User: The target is the bacterial small ribosomal subunit protein uS17: MSSPDREISRSRPVEEQVKTTGNREFVGVVTSDKMSKTIVVQVSTKKLHPLYKKYVARSKKYKAHDEKNDAHIGDTVRIQECRPVSKDKCWRLIEIVARAK

The starting nanobody, numbered sequentially along its chain: QVQLVESGGGLVQPGGSLRLSCAASGFIMIINLVRWVRQAPGEGFEWVSSILGIIITPDGDSAKGRFTTSRDDAKNTLYLQMSNLQPEDTGVYYCATEQVDDDNNSSESWGQGTQVTVSS

Backbone model:
């Protein structure tokens, strides 16, 4: 079936490479920074709309590890798939692409 | 209460320009997926564009680069700049947001729409 990584890379910032191995990366926006060392990141992907037969942007939330509590709500960040830090957290913050303020 | 209010529609001649606005209340646009959708008379919905954070995704190519989506975070307002409008761009333009909870359940809220009519 379709891969979120391929869908995202088609319309995202101009990075050159296609990630073909197990450490996927997403760019999204921080929607929560309330938990210590944990952020919630919302990522836009394209999903086929079953009625209209078109790929439409939809979003999904991921928990990511932020060791330094550096990212805040509204920041645009890059997260990378990693070994689970906890049961619910298998992503980590690797870059703050843009700060909200 | 989530609300979206579109404005800026009207009657224009072919080749004309319009700027649509969508004022939002009850949620913060920068951290939610927001989009423009249009519906021509007698037809289904056509997704025009989406924005989340600083990322803008064209959801179709029917406008062929004539439409530009932007957001003013201070005003919590989404914009659609339309140029070189043609009769086939006639329709109702809706602003919509996808609300996603922490369990990844989603719901969508729509504005009332603003009419765009391109006619000589």
């Amino acid at each position: 079936m379709s891969s979120p990584d391929r869908e995202i890379s088609r319309s995202r910032p101009v990075e050159e490479q296609v990630k073909t191995t197990g450490n996927r990366e997403f760019v999204g926006v921080v929607t929560s920074d309330k938990m210590s060392k944990t952020i919630v990141v919302q990522v836009s992907t394209k999903k086929l709309h079953p009625l209209y037969k078109k790929y439409v942007a939809r979003s999904k939330k991921y928990k990511a590890h932020d060791e330094k509590n550096d990212a805040h709500i509204g920041d645009t960040v890059r997260i990378q798939e990693c070994r689970p830090v906890s049961k619910d957290k298998c992503w980590r913050l690797i870059e703050i692409v843009a700060r909200a303020k | 209460q989530v609300q979206l209010v579109e404005s800026g529609g009207g009657l224009v001649q072919p080749g004309g320009s319009l700027r649509l606005s969508c004022a939002a209340s009850g949620f913060i646009m920068i951290i939610n997926l927001v989009r423009w959708v249009r519906q021509a008379p007698g037809e289904g919905f056509e997704w025009v564009s989406s924005i989340l954070g600083i990322i803008i995704t064209p959801d179709g190519d029917s406008a062929k680069g004539r439409f530009t989506t932007s957001r003013d975070d201070a005003k919590n307002t989404l914009y659609l700049q339309m140029s070189n409008l043609q009769p086939e761009d006639t329709g109702v333009y809706y602003c919509a947001t996808e609300q996603v909870d922490d369990d990844n359940n989603s719901s969508e809220s729509w504005g009332q729409g603003t009419q765009v009519t391109v006619s000589s």

Reply: All structures and effects on binding described here are computational predictions, not experimental measurements.

User: What does L33N/V100R do to the starting template?

Reply: It ranks far worse. In the template, L33 in CDR1 packs on target A57 and R58, and V100 in CDR3 lies against target K61, hydrogen-bonding through its backbone. The mutant has no reliable modelled pose. Both sites lose hydrophobic side chains, and arginine near lysine may add repulsion.

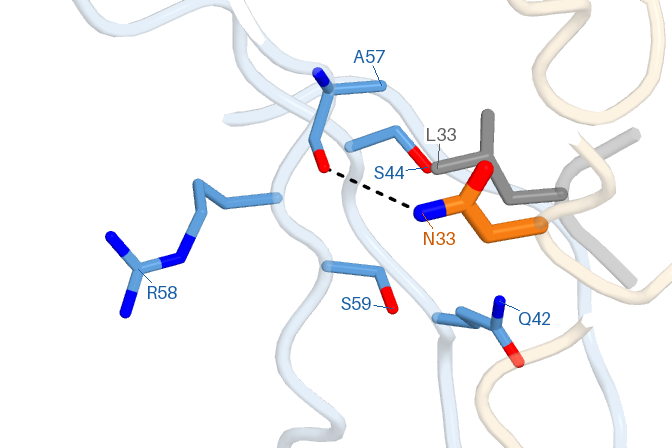
L33N near target A57 and R58, with the old side chain gray, the new one orange and target residues blue. Only one of the repeated predictions is pictured each time, with dashes for its possible hydrogen bonds; the description keeps to bonds found in a majority of the models.

User: How about R35T/N104Q?

Reply: Predicted binding is weaker. R35 in CDR1 hydrogen-bonds to the backbone of target A57, whereas threonine finds no steady partner. In CDR3, Q104 keeps the packing on target K60 and the bond to K61's backbone but stops packing on K61. The pose shifts, and binder P58 loses its backbone bond to target K46.

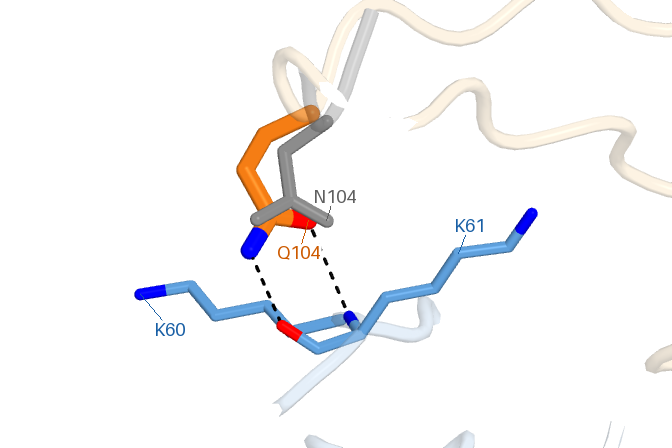
N104Q beside target K60 and K61.

User: And S50M/D59F in CDR2?

Reply: The calculation disfavors it. M50 reaches target T45 and K46, and F59 packs on target K46 and Y55, but a phenyl ring cannot replace D59's hydrogen bond to the target's A57 backbone. As the binder shifts, its L33 and R35 also leave A57. The new packing apparently fails to repay those losses.

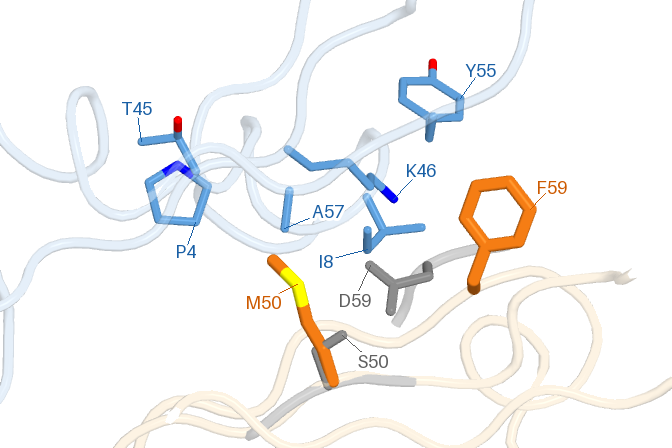
D59F and S50M near target T45, K46, Y55 and A57, with the old binder laid onto the new pose.

User: What happens with R35K/L52F?

Reply: This mutant ranks much lower. K35 keeps the charge but not the bond to target A57. In CDR2, F52 covers the same target residues as leucine, V29, Q42, V43 and S44. The pose moves, however, taking binder L33 off target A57 and R58 and framework F45 off target Y52. The ring may be too bulky here.

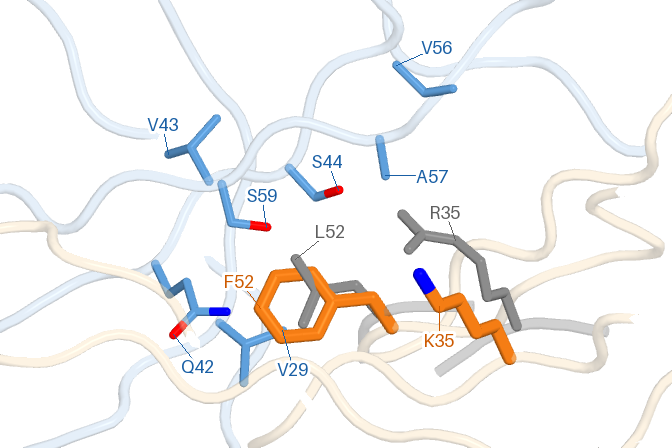
L52F and R35K near target V29, Q42, V43, S44 and A57.

User: What about R35S/N104D?

Reply: Predicted binding is far weaker. S35 has no stable contact, and D104, despite a charge that might suit lysines, trades target K60 and K61 for a hydrogen bond to target S59. In the shifted pose, framework W47 leaves target H49 and binder P58 loses its bond to target K46.

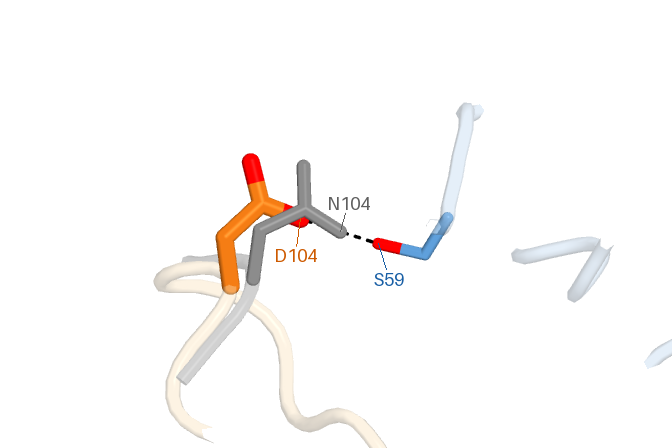
N104D near target S59, with the old binder laid onto the new pose.

User: How does I31R/L33I fare in CDR1?

Reply: It is strongly disfavored by the calculation. R31 still packs on target I73, while I33 keeps target A57 and exchanges R58 for S59. Such modest changes do not explain the size of the drop, though a charged side chain may be a poor neighbor for I73.

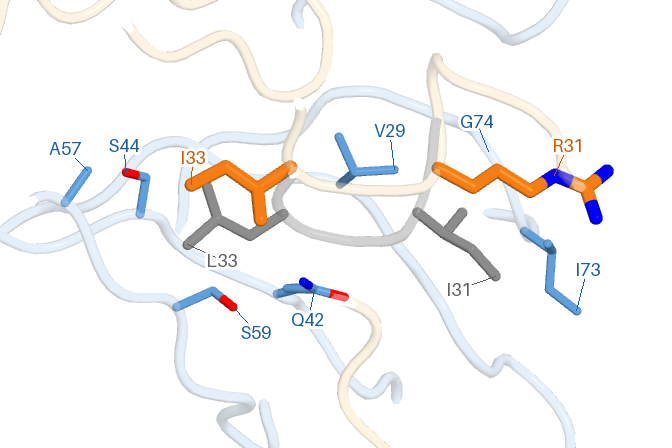
L33I and I31R near target A57, S59 and I73.

User: And I31L/G53Y?

Reply: It ranks far lower, and no dependable pose emerges. Leucine reshapes the side chain that meets target I73. G53 in CDR2 only grazes target V29 and T76, but tyrosine may need more room, or a different backbone shape, than the loop can offer.

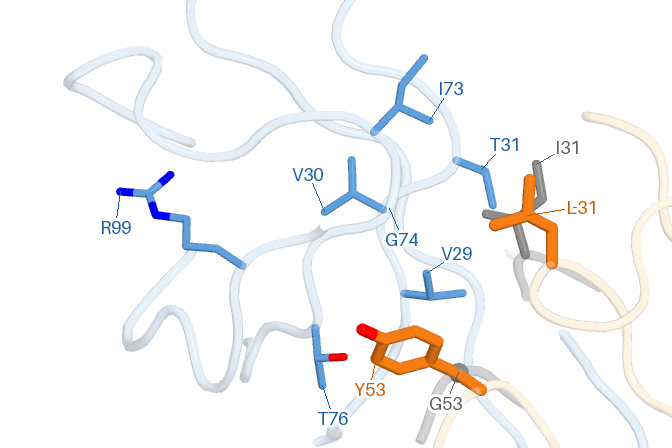
I31L and G53Y near target V29, I73 and T76.

User: What does D102E/S106L do in CDR3?

Reply: The mutant ranks worse. D102 forms a salt bridge with target K61, which the longer glutamate fails to keep. L106 packs on target R58 where serine hydrogen-bonded to it. This basic patch seems to prefer precisely placed polar groups.

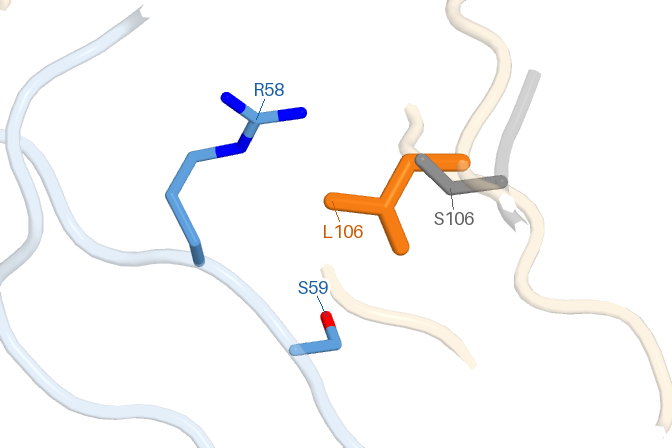
S106L beside target R58 and S59.

User: How about I54V/T57W in CDR2?

Reply: Predicted binding weakens. V54 keeps target T76 and adds A98, and W57 extends from target K46 onto S44 and A57. Meanwhile, binder L52 loses target S44 and binder W47 loses target H49. The large indole may gain its contacts at its neighbors' expense.

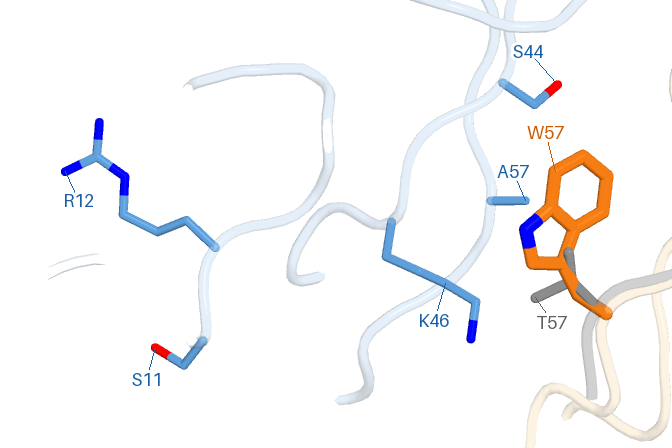
T57W near target S44, K46 and A57.

User: What about I31W/L52Q?

Reply: It ranks far worse, with no trustworthy pose. Tryptophan brings much more bulk to the site facing target I73, and glutamine puts a long, flexible amide where leucine covered target V29 and Q42 to S44. Either could be responsible.

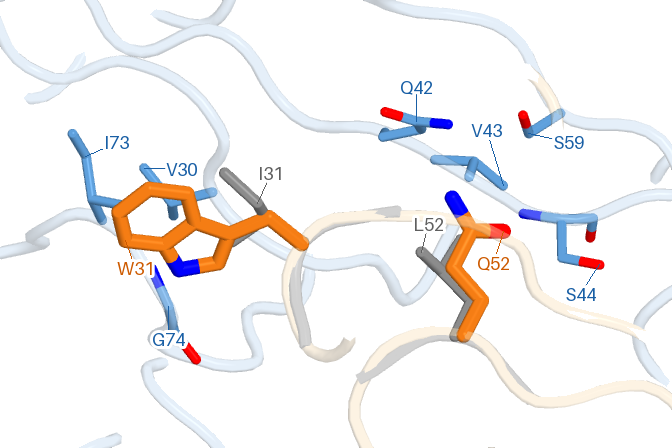
I31W and L52Q near target I73 and Q42 to S44, laid onto the earlier design's pose.

User: And L33R/G53S?

Reply: The calculation heavily disfavors it and cannot place the binder with confidence. Arginine would bring positive charge to where L33 packs on target A57 and R58, while serine adds a side chain near target V29 and T76. Repulsion and a less flexible loop are both plausible.

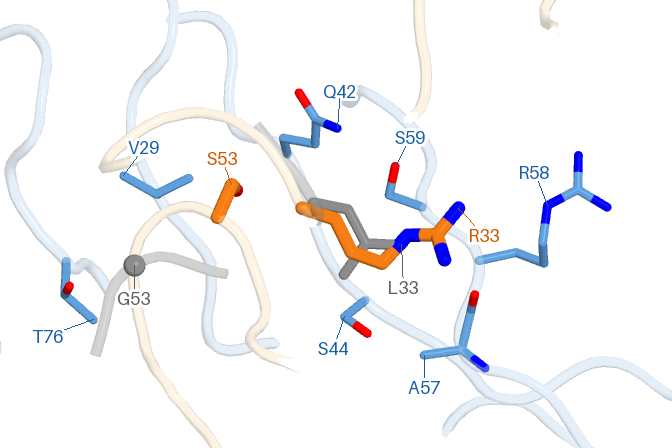
L33R and G53S near target A57, R58, V29 and T76, laid onto the earlier design's pose.

User: What comes of I30R/I56T?

Reply: It ranks better and becomes the template. I30 in CDR1 only brushes target V29 and G74, whereas the longer R30 packs on target G74 and A100. Position 56 in CDR2 has no steady contact with either side chain. Arginine's reach may explain the gain, though a contribution from threonine cannot be excluded.

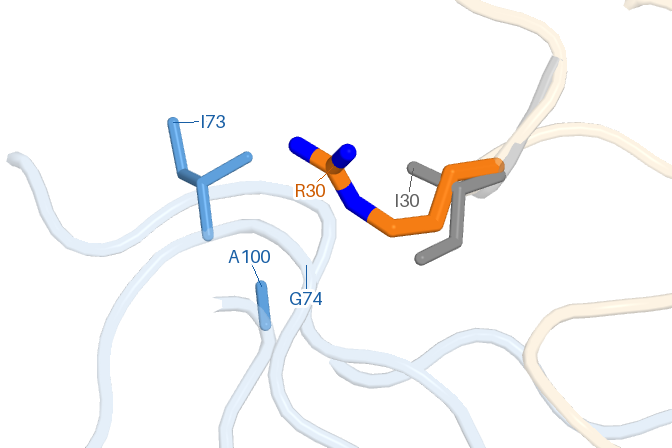
I30R near target I73, G74 and A100.

User: On that template, what does L33P/I55V do?

Reply: Predicted binding is much weaker, and the pose becomes uncertain. L33 here packs on target A57, R58 and S59, and I55 in CDR2 on target V27. Both replacements offer less hydrophobic reach, and proline may also distort the backbone.

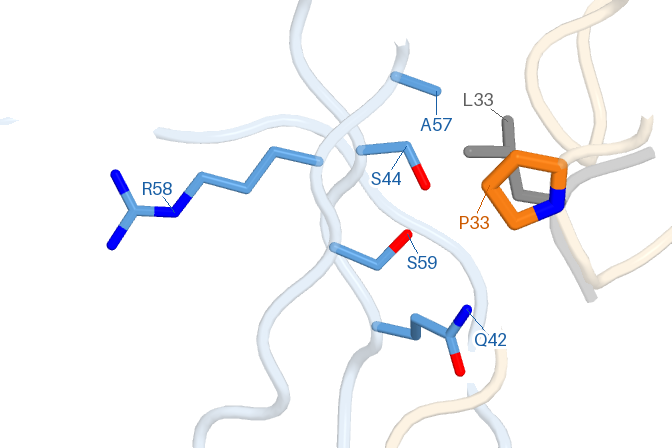
L33P near target A57, R58 and S59.

User: How about L52N/T57F?

Reply: The calculation favors it, so both substitutions join the template. N52 gives up packing on target V29 and V43 but hydrogen-bonds to Q42, including its backbone, and to S44. F57 spreads from target K46 onto S44 and A57. Binder S106 also regains its bond to target R58. A short amide seems to suit this polar stretch of strand, with the ring packing alongside, though their separate contributions are unknown.

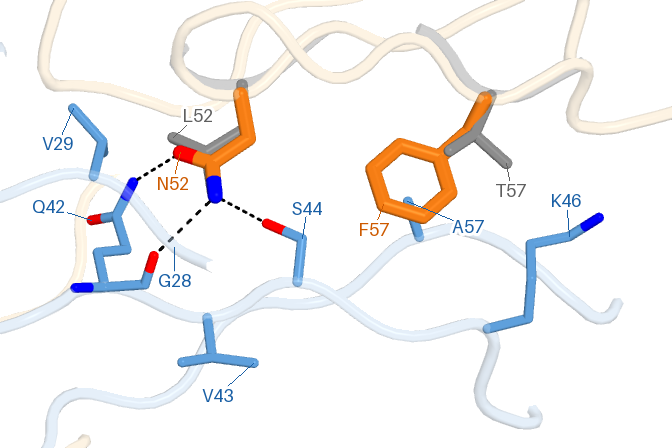
L52N and T57F near target Q42, S44, K46 and A57.

User: What does F57Y/D59E change?

Reply: It ranks about the same, and the template stays. Y57 trades target K46 for V14 and adds a hydrogen bond to the S44 backbone. E59 retains the bond to target A57 and packs on V56. Preserving the ring and the acid may be what makes this pair tolerable.

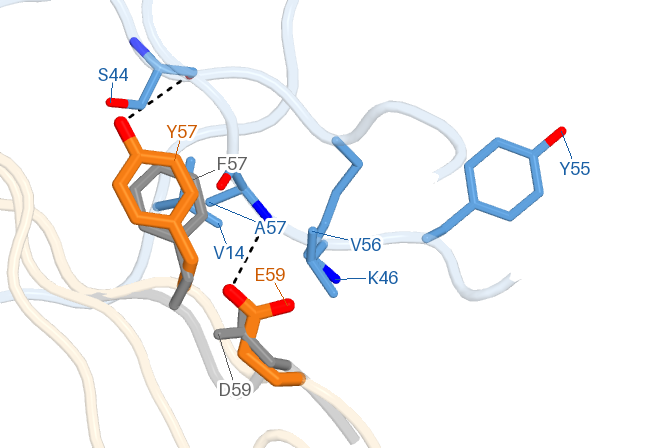
F57Y and D59E near target V14, S44, V56 and A57, with the old binder laid onto the new pose.

User: And N52F/V100N?

Reply: This one ranks far lower. F52 packs on target V29 and Q42 to S44 but cannot make asparagine's hydrogen bonds. Binder N100 bonds to target S59, while binder E98 loses its own bond to S59 and its salt bridge with target R58, which pairs with binder E108 instead. The new amide may be competing with E98.

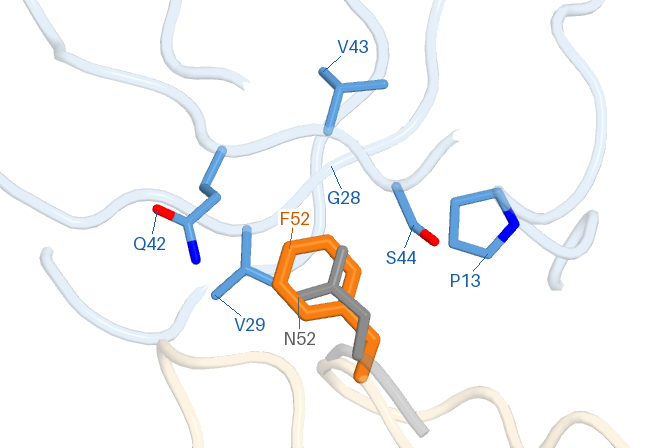
N52F near target V29, Q42, V43 and S44.

User: What about N32S/R35S in CDR1?

Reply: Predicted binding is essentially unchanged, and the template is kept. Position 32 only skims target Q42 either way. S35 loses the bond to target A57, and binder R30 comes off target G74 and A100. Removing a positive charge near target R58 may compensate. R35 thus looks dispensable here, which cautions against blaming its loss alone for the earlier drops.

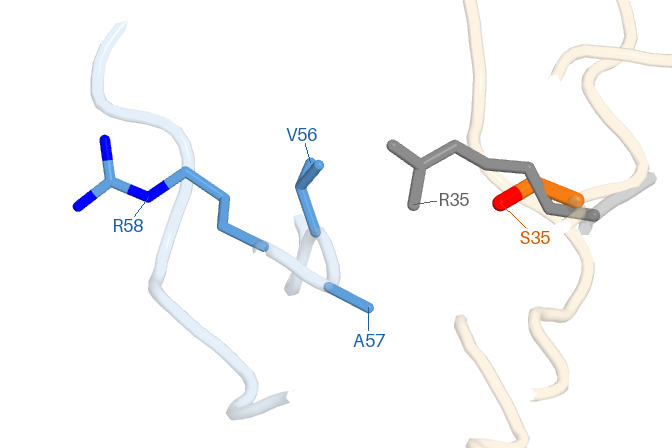
R35S near target V56, A57 and R58.

User: How does N32H/V100A fare?

Reply: It ranks much worse. H32 still scarcely meets target Q42. Alanine at binder position 100 keeps the backbone bond to target K61 and the packing on S59, but no longer packs on K61. Valine's cover of the lysine's aliphatic stem may matter, although an effect of histidine remains possible.

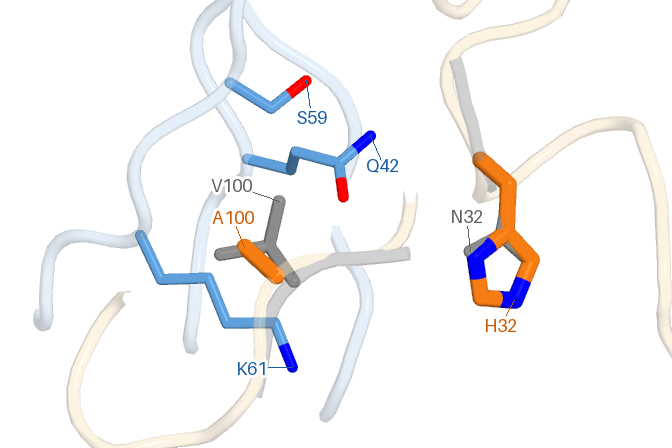
V100A and N32H near target Q42, S59 and K61, with the old binder laid onto the new pose.

User: Which design is best overall, and what does this target want?

Reply: The best carries I30R/L52N/I56T/T57F and ranks above the start, with a confidently predicted interface: QVQLVESGGGLVQPGGSLRLSCAASGFIMRINLVRWVRQAPGEGFEWVSSINGIITFPDGDSAKGRFTTSRDDAKNTLYLQMSNLQPEDTGVYYCATEQVDDDNNSSESWGQGTQVTVSS

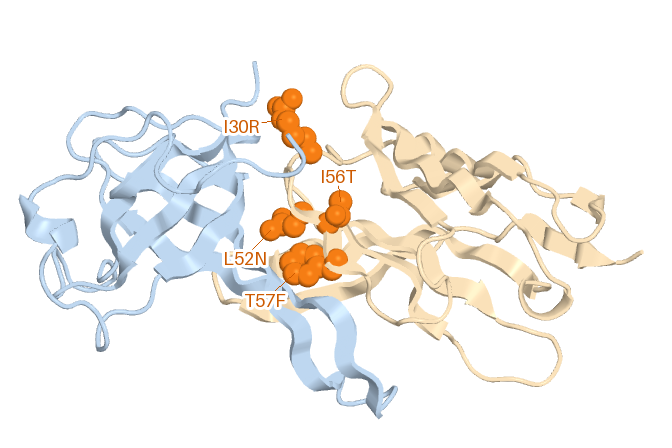
The final complex, with the target pale blue, the binder pale orange and side chains that differ from the start as orange spheres.

Because the substitutions come in pairs, preferences at single positions are inferences. The predictions favor hydrophobic side chains of the original shape at binder I31, against target I73, at L33, against target A57 and R58, and at V100, against target S59 and K61. Every mutant altering one of these ranks far worse.

In CDR2, they favor a short amide at 52 for target Q42 and S44, phenylalanine or tyrosine at 57, and an acid at 59 for the target's A57 backbone. Binder I54 and I55 cover target T76 and V27, while framework F45 and W47 meet target Y52. In CDR3, the favored design matches the target's basic R58 to K61 stretch with acidic E98 and D102 and small, polar N104 and S106. Arginine is favored at binder position 30, at least alongside T56, while position 35 appears more forgiving.

The calculation argues against phenylalanine at 52 or 59, tryptophan at 57 with V54, replacing G53, and accepting extra packing at the cost of established hydrogen bonds or salt bridges.